# Mutating a nanobody against an MmcQ/YjbR family protein

The target is an MmcQ/YjbR family DNA-binding protein from Oscillospiraceae.

Target sequence: MTKEEYLEFCGNLGGAVLDSPFSDDFESVVARHSAGRKWFALVMKLGEKWVVNLKCEPLEADFLRKIYEGVIPAYHMNKTHWNTVFLDSDVPRAEIERMTLASFALTEKKIRTGKNREILPK

Starting nanobody, numbered sequentially along the chain: QVQLQESGGGLVQPGGSLRLSCAASGDVFNILLMGWYRQSPGKQRELVATIISSGYAVHVYSVKGRFTISRENAKNAWYLQMNSLKPEDTGVYYCHAVIRGAPASWGQGTQVTVSS

All structures and outcomes here are predicted by a model, so they are plausible but have not been measured.

## Leucine 32 to isoleucine, isoleucine 99 to valine

The first design makes two conservative mutations. The nanobody's Leu32, in CDR1, rests against target Leu106, while Ile99, in CDR3, only grazes target Glu57.

Predicted binding is improved, and this design becomes the baseline. Ile32 and Val99 keep the same partners as their predecessors, so the contacts at these positions do not explain the gain.

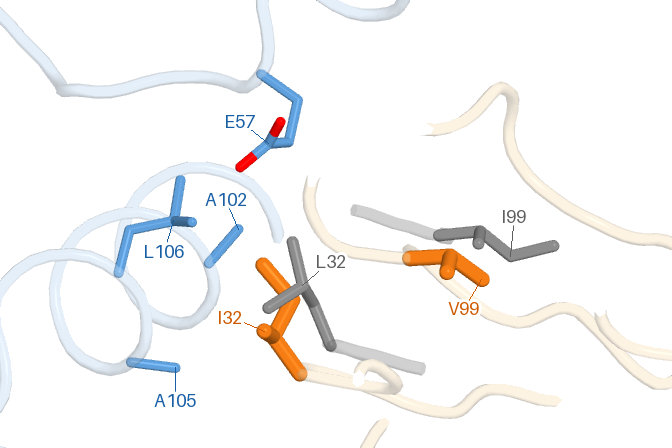
Leucine 32 to isoleucine and isoleucine 99 to valine, with old side chains gray, new ones orange, and target Glu57 and Leu106 blue. These views use one predicted model apiece and draw its polar contacts as dashes; a bond that most other predictions lack is treated as absent in the text.

## Isoleucine 52 to lysine, proline 103 to serine

Ile52, in CDR2, lies against target Leu101 and Phe104, and Pro103, in CDR3, meets target Leu59.

The pair is expected to hurt badly, and the model cannot place the nanobody reliably. Both mutations put polar groups against nonpolar side chains, which probably sacrifices hydrophobic packing in two places.

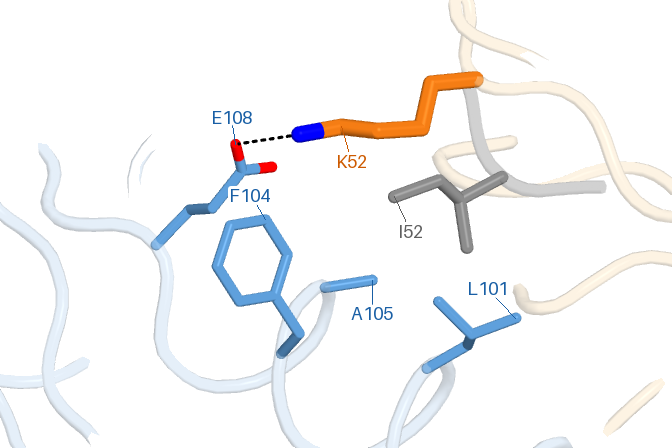
Isoleucine 52 to lysine, beside target Leu101, Phe104 and Ala105.

## Isoleucine 32 to lysine, tyrosine 56 to arginine

The binder's Ile32 contacts target Leu106, and its Tyr56, in CDR2, contacts target Leu13 and Leu101.

This is a much poorer predicted binder, with no dependable docking. All three partners are leucines, which offer a charged group nothing in return for the water it sheds, and that may be the difficulty.

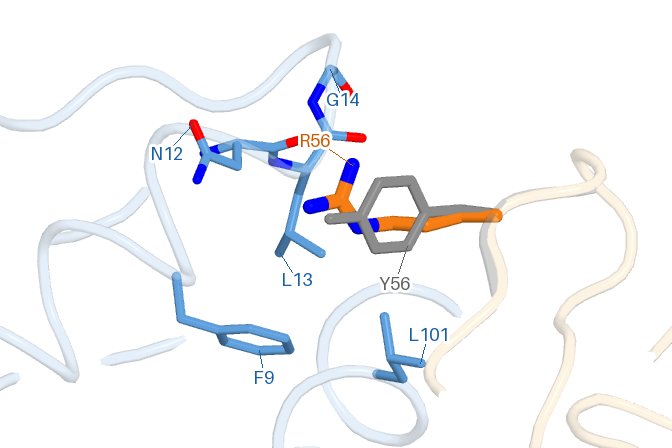
Tyrosine 56 to arginine, overlaid on the baseline pose near target Leu13 and Leu101.

## Isoleucine 52 to tyrosine, valine 99 to isoleucine, glycine 101 to valine

Ile52 sits on target Leu101 and Phe104. In CDR3, Val99 brushes target Glu57, and Gly101 hydrogen-bonds to that glutamate through its backbone.

Predicted binding is greatly reduced, and the pose is uncertain. Tyrosine may be too large, or valine may disfavor a backbone shape that glycine allows. Ile99 is a less likely cause, since the starting design accommodates it.

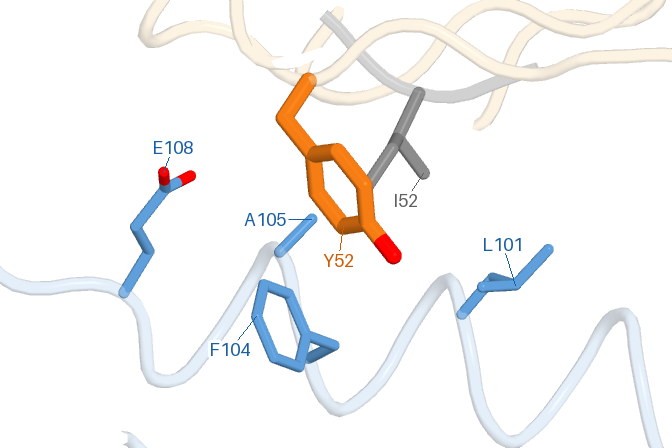
Isoleucine 52 to tyrosine, with target Leu101, Phe104 and Ala105.

## Leucine 33 to tyrosine, glycine 101 to asparagine

Leu33, in CDR1, nestles against Arg98, Leu101 and Ala102 on a target helix. The binder's Gly101 supplies the backbone bond to target Glu57.

Together these mutations are expected to hurt severely, and no convincing complex emerges. A rigid ring could crowd the helix, though losing the glycine is again a possible cause.

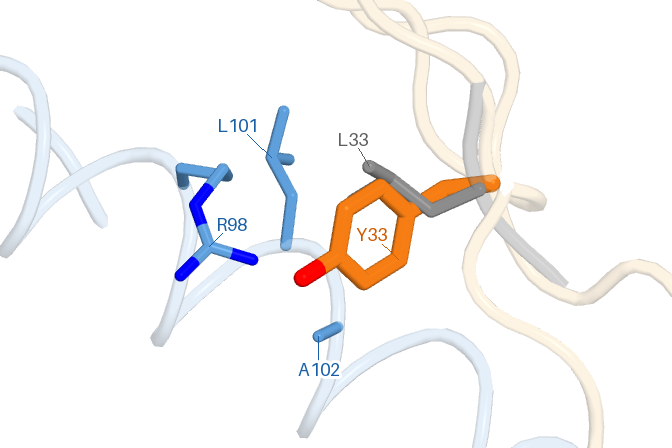
Leucine 33 to tyrosine, overlaid on the baseline pose with target Arg98, Leu101 and Ala102.

## Leucine 33 to phenylalanine, alanine 102 to aspartate

Leu33 has the same three helix partners, while the binder's Ala102 makes only glancing contact with target Leu59.

Predicted binding falls steeply, leaving no trustworthy pose. Phenylalanine lacks tyrosine's hydroxyl, so ring shape may be the shared problem, but the new charge near Leu59 could also contribute.

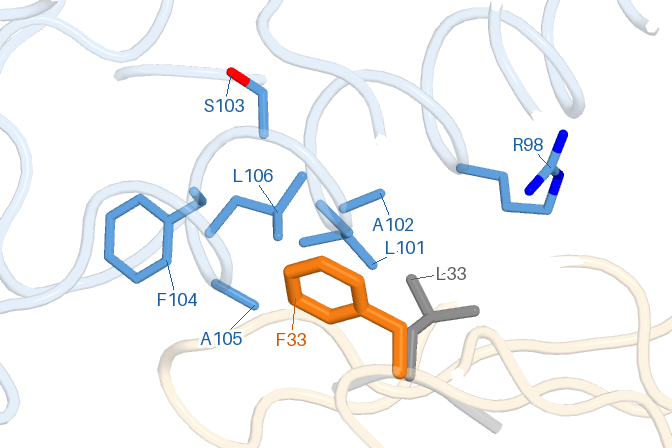
Leucine 33 to phenylalanine, overlaid on the baseline pose by target Arg98, Leu101 and Ala102.

## Leucine 33 to arginine, tyrosine 56 to asparagine

Both binder residues touch target Leu101. Leu33 also reaches target Arg98 and Ala102, and Tyr56 reaches target Leu13.

The result is a far poorer predicted binder whose position is unresolved. The new arginine may be repelled by target Arg98, and asparagine probably cannot cover the leucines as a ring does.

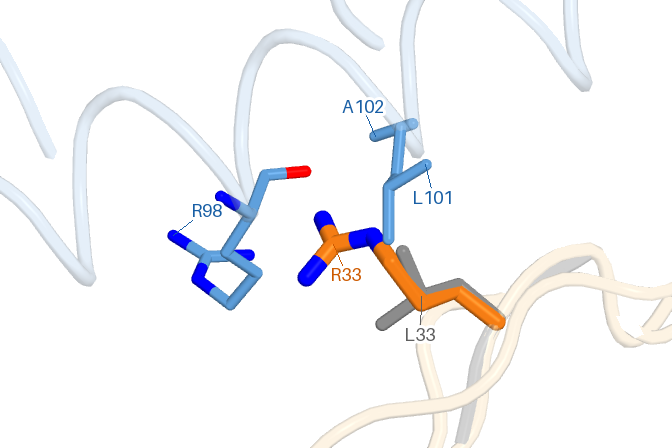
Leucine 33 to arginine, overlaid on the baseline pose facing target Arg98, Leu101 and Ala102.

## Leucine 33 to methionine, valine 99 to glycine, arginine 100 to tyrosine

Besides the helix-facing Leu33, this design changes two lightly engaged CDR3 residues. Both skim target Glu57, and Arg100 also skims target Ala105 and Leu106.

Predicted binding is sharply reduced, without a credible pose. Methionine is a mild replacement for leucine, so a glycine-loosened CDR3 may matter as much, but the three effects cannot be separated.

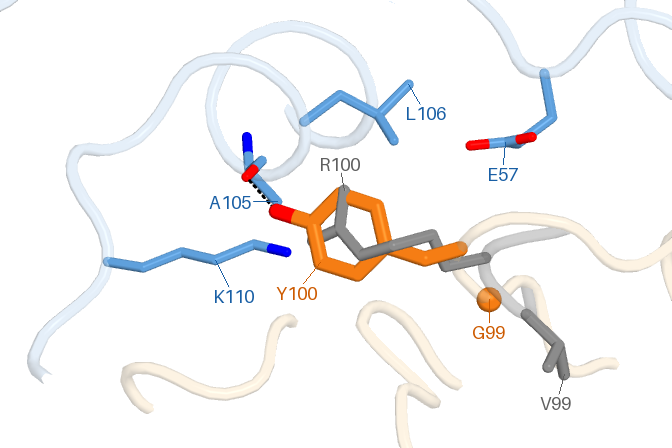
Arginine 100 to tyrosine and valine 99 to glycine, near target Glu57, Ala105 and Leu106.

## Isoleucine 32 to leucine, methionine 34 to valine, valine 58 to alanine

Ile32 touches target Leu106, and the binder's Met34 has no consistent partner. Val58, in CDR2, fits against target Phe9, Glu97 and Leu101.

This combination is expected to hurt greatly, and its docking is unreliable. Leu32 is tolerated in the starting design, so suspicion falls on a gap left by alanine, or on altered packing within the nanobody at position 34.

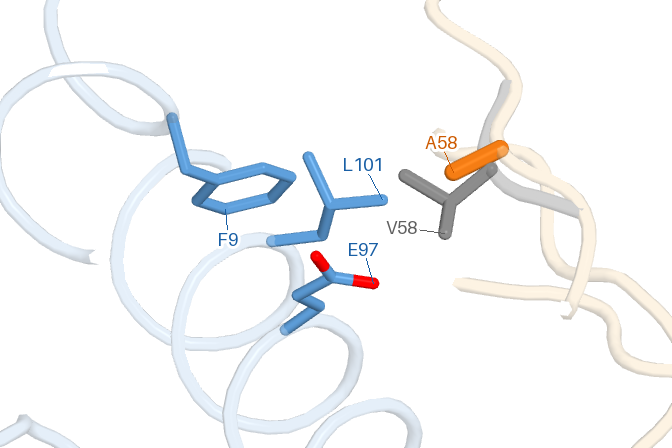
Valine 58 to alanine, overlaid on the baseline pose with target Phe9, Glu97 and Leu101.

## Alanine 57 to lysine

Ala57 lies between two contacting CDR2 residues but makes no lasting contact with the target itself.

The mutation is expected to help, and Lys57 joins the baseline. The lysine just reaches target Leu101, and the nanobody shifts on the target. So faint a contact hardly explains the gain, which may come from the adjusted pose.

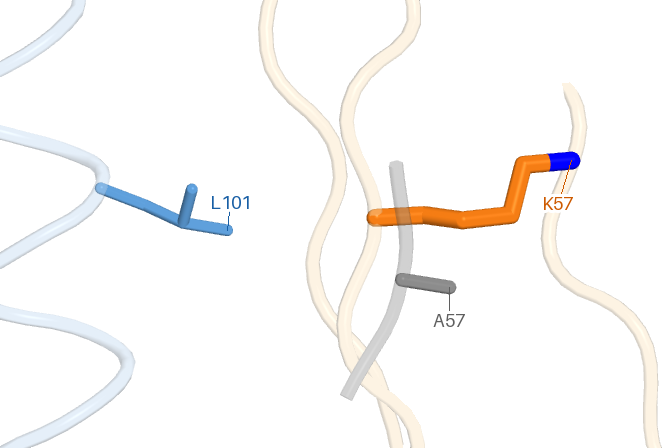
Alanine 57 to lysine, near target Leu101.

## Arginine 100 to isoleucine

In the new baseline, the binder's Arg100 leans on target Glu57 and lies close to another positive charge, target Lys110.

Predicted binding is reduced. Ile100 still contacts Glu57, and the unfavorable charge pairing is gone, but that appears not to compensate for losing arginine's reach or its attraction to the glutamate.

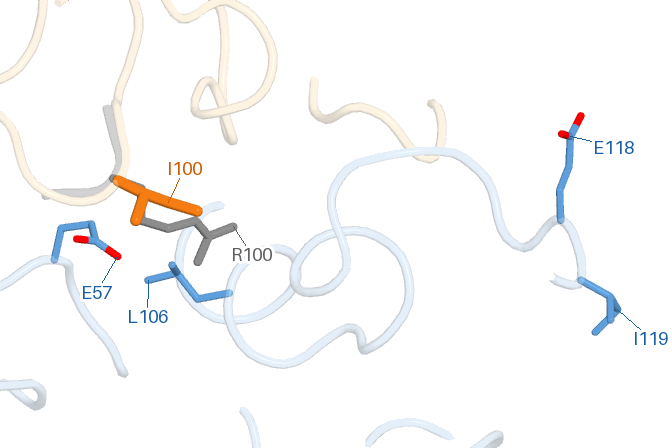
Arginine 100 to isoleucine, with target Glu57 and Leu106.

## Valine 98 to arginine

Val98, in CDR3, lightly touches the target's Glu60 and Arg98.

This single mutation gives a much poorer predicted binder that the model cannot dock with confidence. A salt bridge to Glu60 might seem available, but the long side chain probably lacks room or is repelled by the target's arginine.

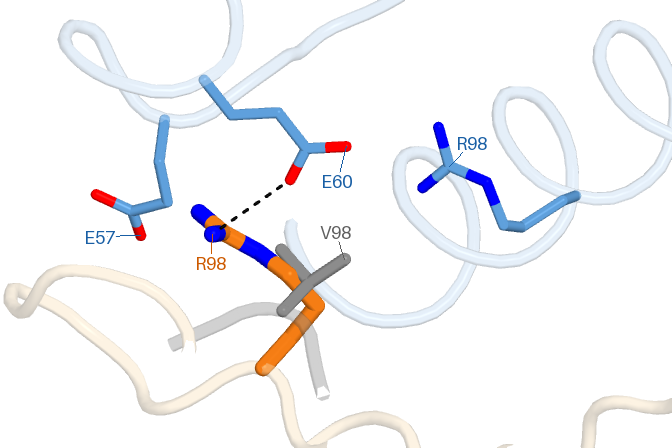
Valine 98 to arginine, among target Glu57, Glu60 and Arg98.

## Valine 58 to tyrosine, arginine 100 to isoleucine

The binder's Val58 is seated on target Phe9, Glu97 and Leu101, and its Arg100 on target Glu57.

Predicted binding drops heavily, and no clear pose remains. The loss exceeds that from Ile100 alone, which suggests that tyrosine fits poorly in the space valine occupies.

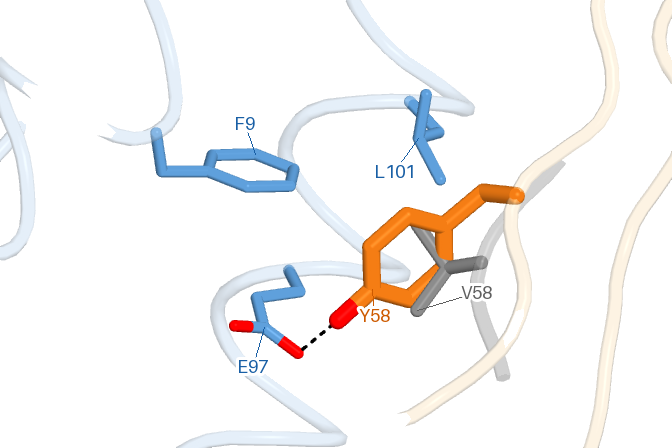
Valine 58 to tyrosine, beside target Phe9, Glu97 and Leu101.

## Phenylalanine 29 to serine, arginine 100 to tryptophan, proline 103 to leucine

Phe29, in CDR1, has no regular target contact. In CDR3, Arg100 lies against target Glu57 near Lys110, and Pro103 against target Leu59.

This is a far better predicted binder, and all three mutations enter the baseline. Trp100 spans target Glu57, Pro58 and Leu106, Leu103 keeps the Leu59 contact, and Ser29 remains unengaged. The binder's Ile32 now reaches Glu57 as well. Tryptophan is a plausible contributor, since its broad, uncharged ring can cover nonpolar surface without repelling Lys110, but this design does not isolate it.

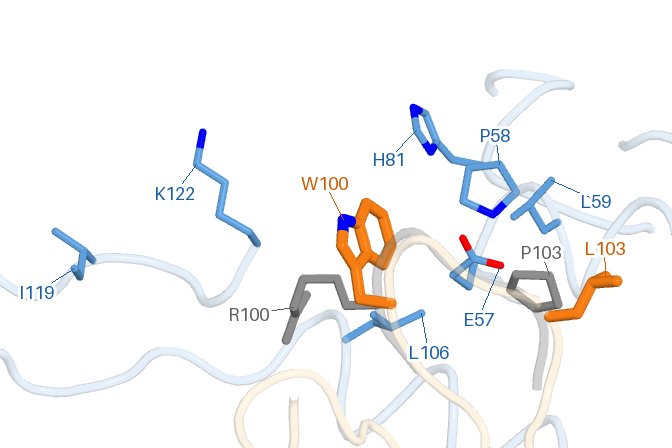
Arginine 100 to tryptophan and proline 103 to leucine, with target Glu57, Pro58, Leu59 and Leu106.

## Leucine 33 to proline, serine 54 to asparagine, glycine 101 to isoleucine

Leu33 still rests on target Arg98, Leu101 and Ala102. The binder's Ser54 hydrogen-bonds to target Glu108, and its Gly101 backbone to target Glu57.

The trio is expected to hurt badly, and the complex is poorly defined. Introducing proline and replacing glycine both restrict the backbone, so CDR1 and CDR3 may distort. Asparagine might also disturb the bond to Glu108.

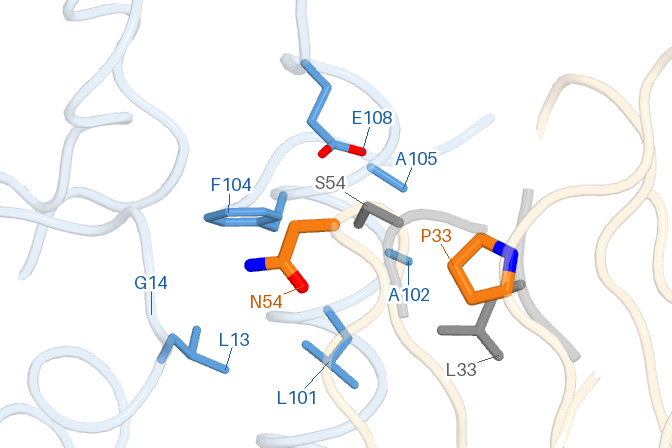
Leucine 33 to proline and serine 54 to asparagine, overlaid on the baseline pose near target Leu101, Ala102 and Glu108.

## Valine 58 to tyrosine

Here the mutation is made alone, in a baseline where Val58 contacts target Phe9 and Glu97.

Predicted binding is greatly reduced. Tyr58 meets target Phe9 and Leu13, and the nanobody moves. Its framework residues Tyr37, Leu47 and Thr50 pick up contacts, but Leu33 leaves target Arg98 and Ala102, and Ile32 leaves target Glu57. The larger ring seems to lever CDR1 out of position.

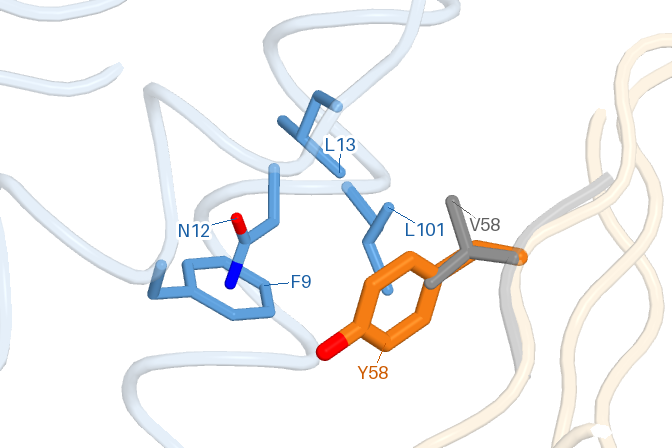
Valine 58 to tyrosine near target Phe9 and Leu13, with the baseline binder overlaid on the new pose.

## Glycine 55 to glutamate, valine 58 to tyrosine

The same replacement of Val58, against target Phe9 and Glu97, now accompanies a mutation at the binder's Gly55, which has no stable partner.

The design is a poorer predicted binder than the baseline. Tyr58 touches target Phe9, Asn12 and Leu13, and the pose shifts again. Ile32 and Leu33 lose the same contacts as before, though both gain target Ala105. Glu55 appears to soften the loss, perhaps indirectly, as it makes no steady contact.

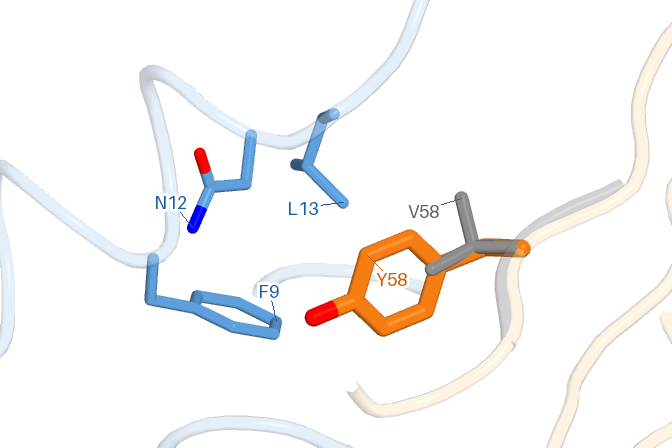
Valine 58 to tyrosine near target Phe9, Asn12 and Leu13, with the baseline binder overlaid on the new pose.

## Methionine 34 to valine, tryptophan 100 to isoleucine

The binder's Met34 has no persistent target contact, whereas Trp100 covers target Glu57, Pro58 and Leu106.

These mutations are expected to hurt. Ile100 retains only Glu57. Elsewhere, Ile32 and Val98 part from target Glu57 and Glu60, respectively, and Ser54 loses its bond to target Glu108. This supports a role for tryptophan's breadth, although Val34 may share responsibility.

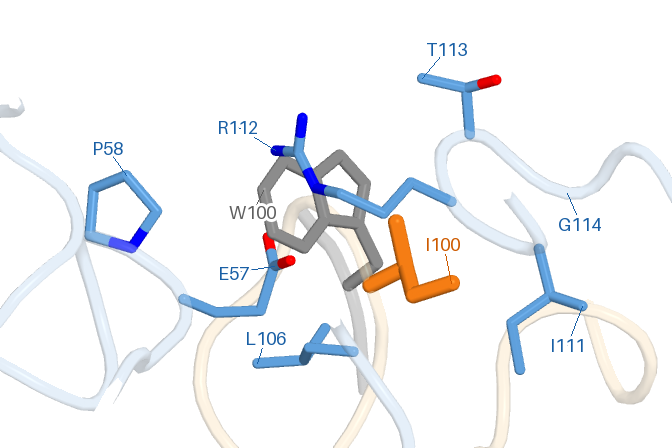
Tryptophan 100 to isoleucine, with target Glu57, Pro58 and Leu106.

## Tyrosine 56 to arginine, valine 99 to tyrosine

The binder's Tyr56 lies across target Leu13, Gly14 and Phe104 and hydrogen-bonds to the Gly14 backbone. Val99 only grazes target Glu57.

Predicted binding is much reduced. Arg56 keeps the hydrogen bond and the Phe104 contact and adds a salt bridge to target Glu108, while Tyr99 stays peripheral. However, the Leu13 contact disappears and the pose shifts, separating framework Tyr37 from target Glu95 and Ile32 from target Glu57. The salt bridge and some new framework packing apparently cannot repay those losses.

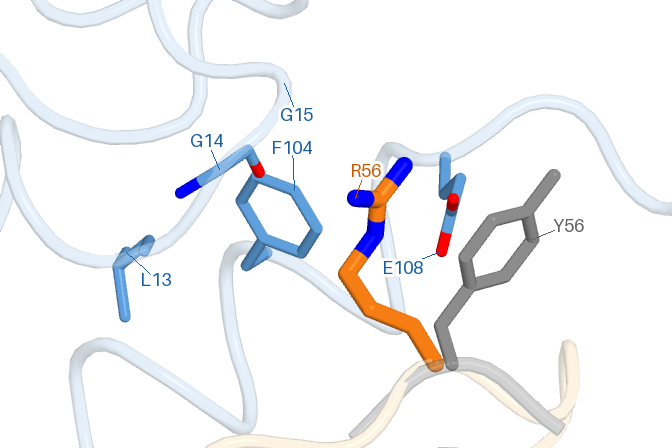
Tyrosine 56 to arginine near target Gly14, Phe104 and Glu108, with the baseline binder overlaid on the new pose.

## The final design and what the target wants

The best design carries Ser29, Ile32, Lys57, Val99, Trp100 and Leu103, and is a far better predicted binder than the start, with a confidently modelled interface.

Final sequence: QVQLQESGGGLVQPGGSLRLSCAASGDVSNIILMGWYRQSPGKQRELVATIISSGYKVHVYSVKGRFTISRENAKNAWYLQMNSLKPEDTGVYYCHAVVWGALASWGQGTQVTVSS

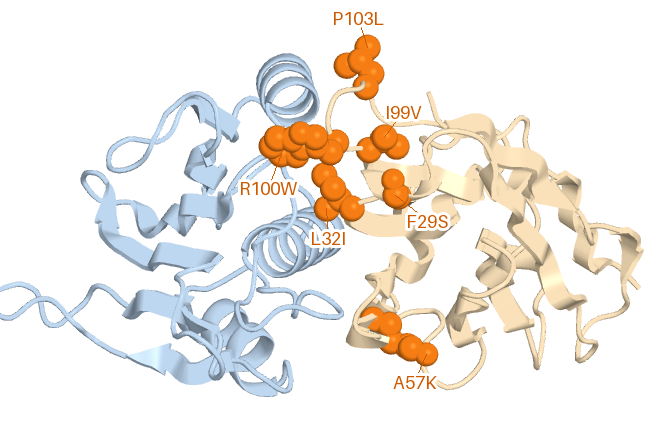
The final complex, with the target pale blue, the binder pale orange and side chains that differ from the start as orange spheres.

The predictions favor compact nonpolar side chains along the target helix that carries Arg98, Leu101 and Leu106. The binder's Ile32, Leu33, Ile52 and Val58 provide them, supported by framework Leu47 and Thr50. Large rings are favored at binder position 56, over target Leu13 and Phe104, and at 100, over target Pro58 and Leu106, while Leu103 covers target Leu59. Hydrogen bonds complete the modelled interface: Tyr37 to target Glu95 and Arg98, Ser54 to target Glu108, Tyr56 to target Gly14, and the Gly101 backbone to target Glu57.

The clearest things to avoid, each tested alone, are tyrosine at binder position 58, arginine at 98 and, less severely, isoleucine at 100. Every design that replaces Leu33, Ile52, Tyr56 or Gly101 is also a much poorer predicted binder, though always with other mutations present. On balance, the predictions favor keeping those four residues and keeping new charges out of the nonpolar contacts.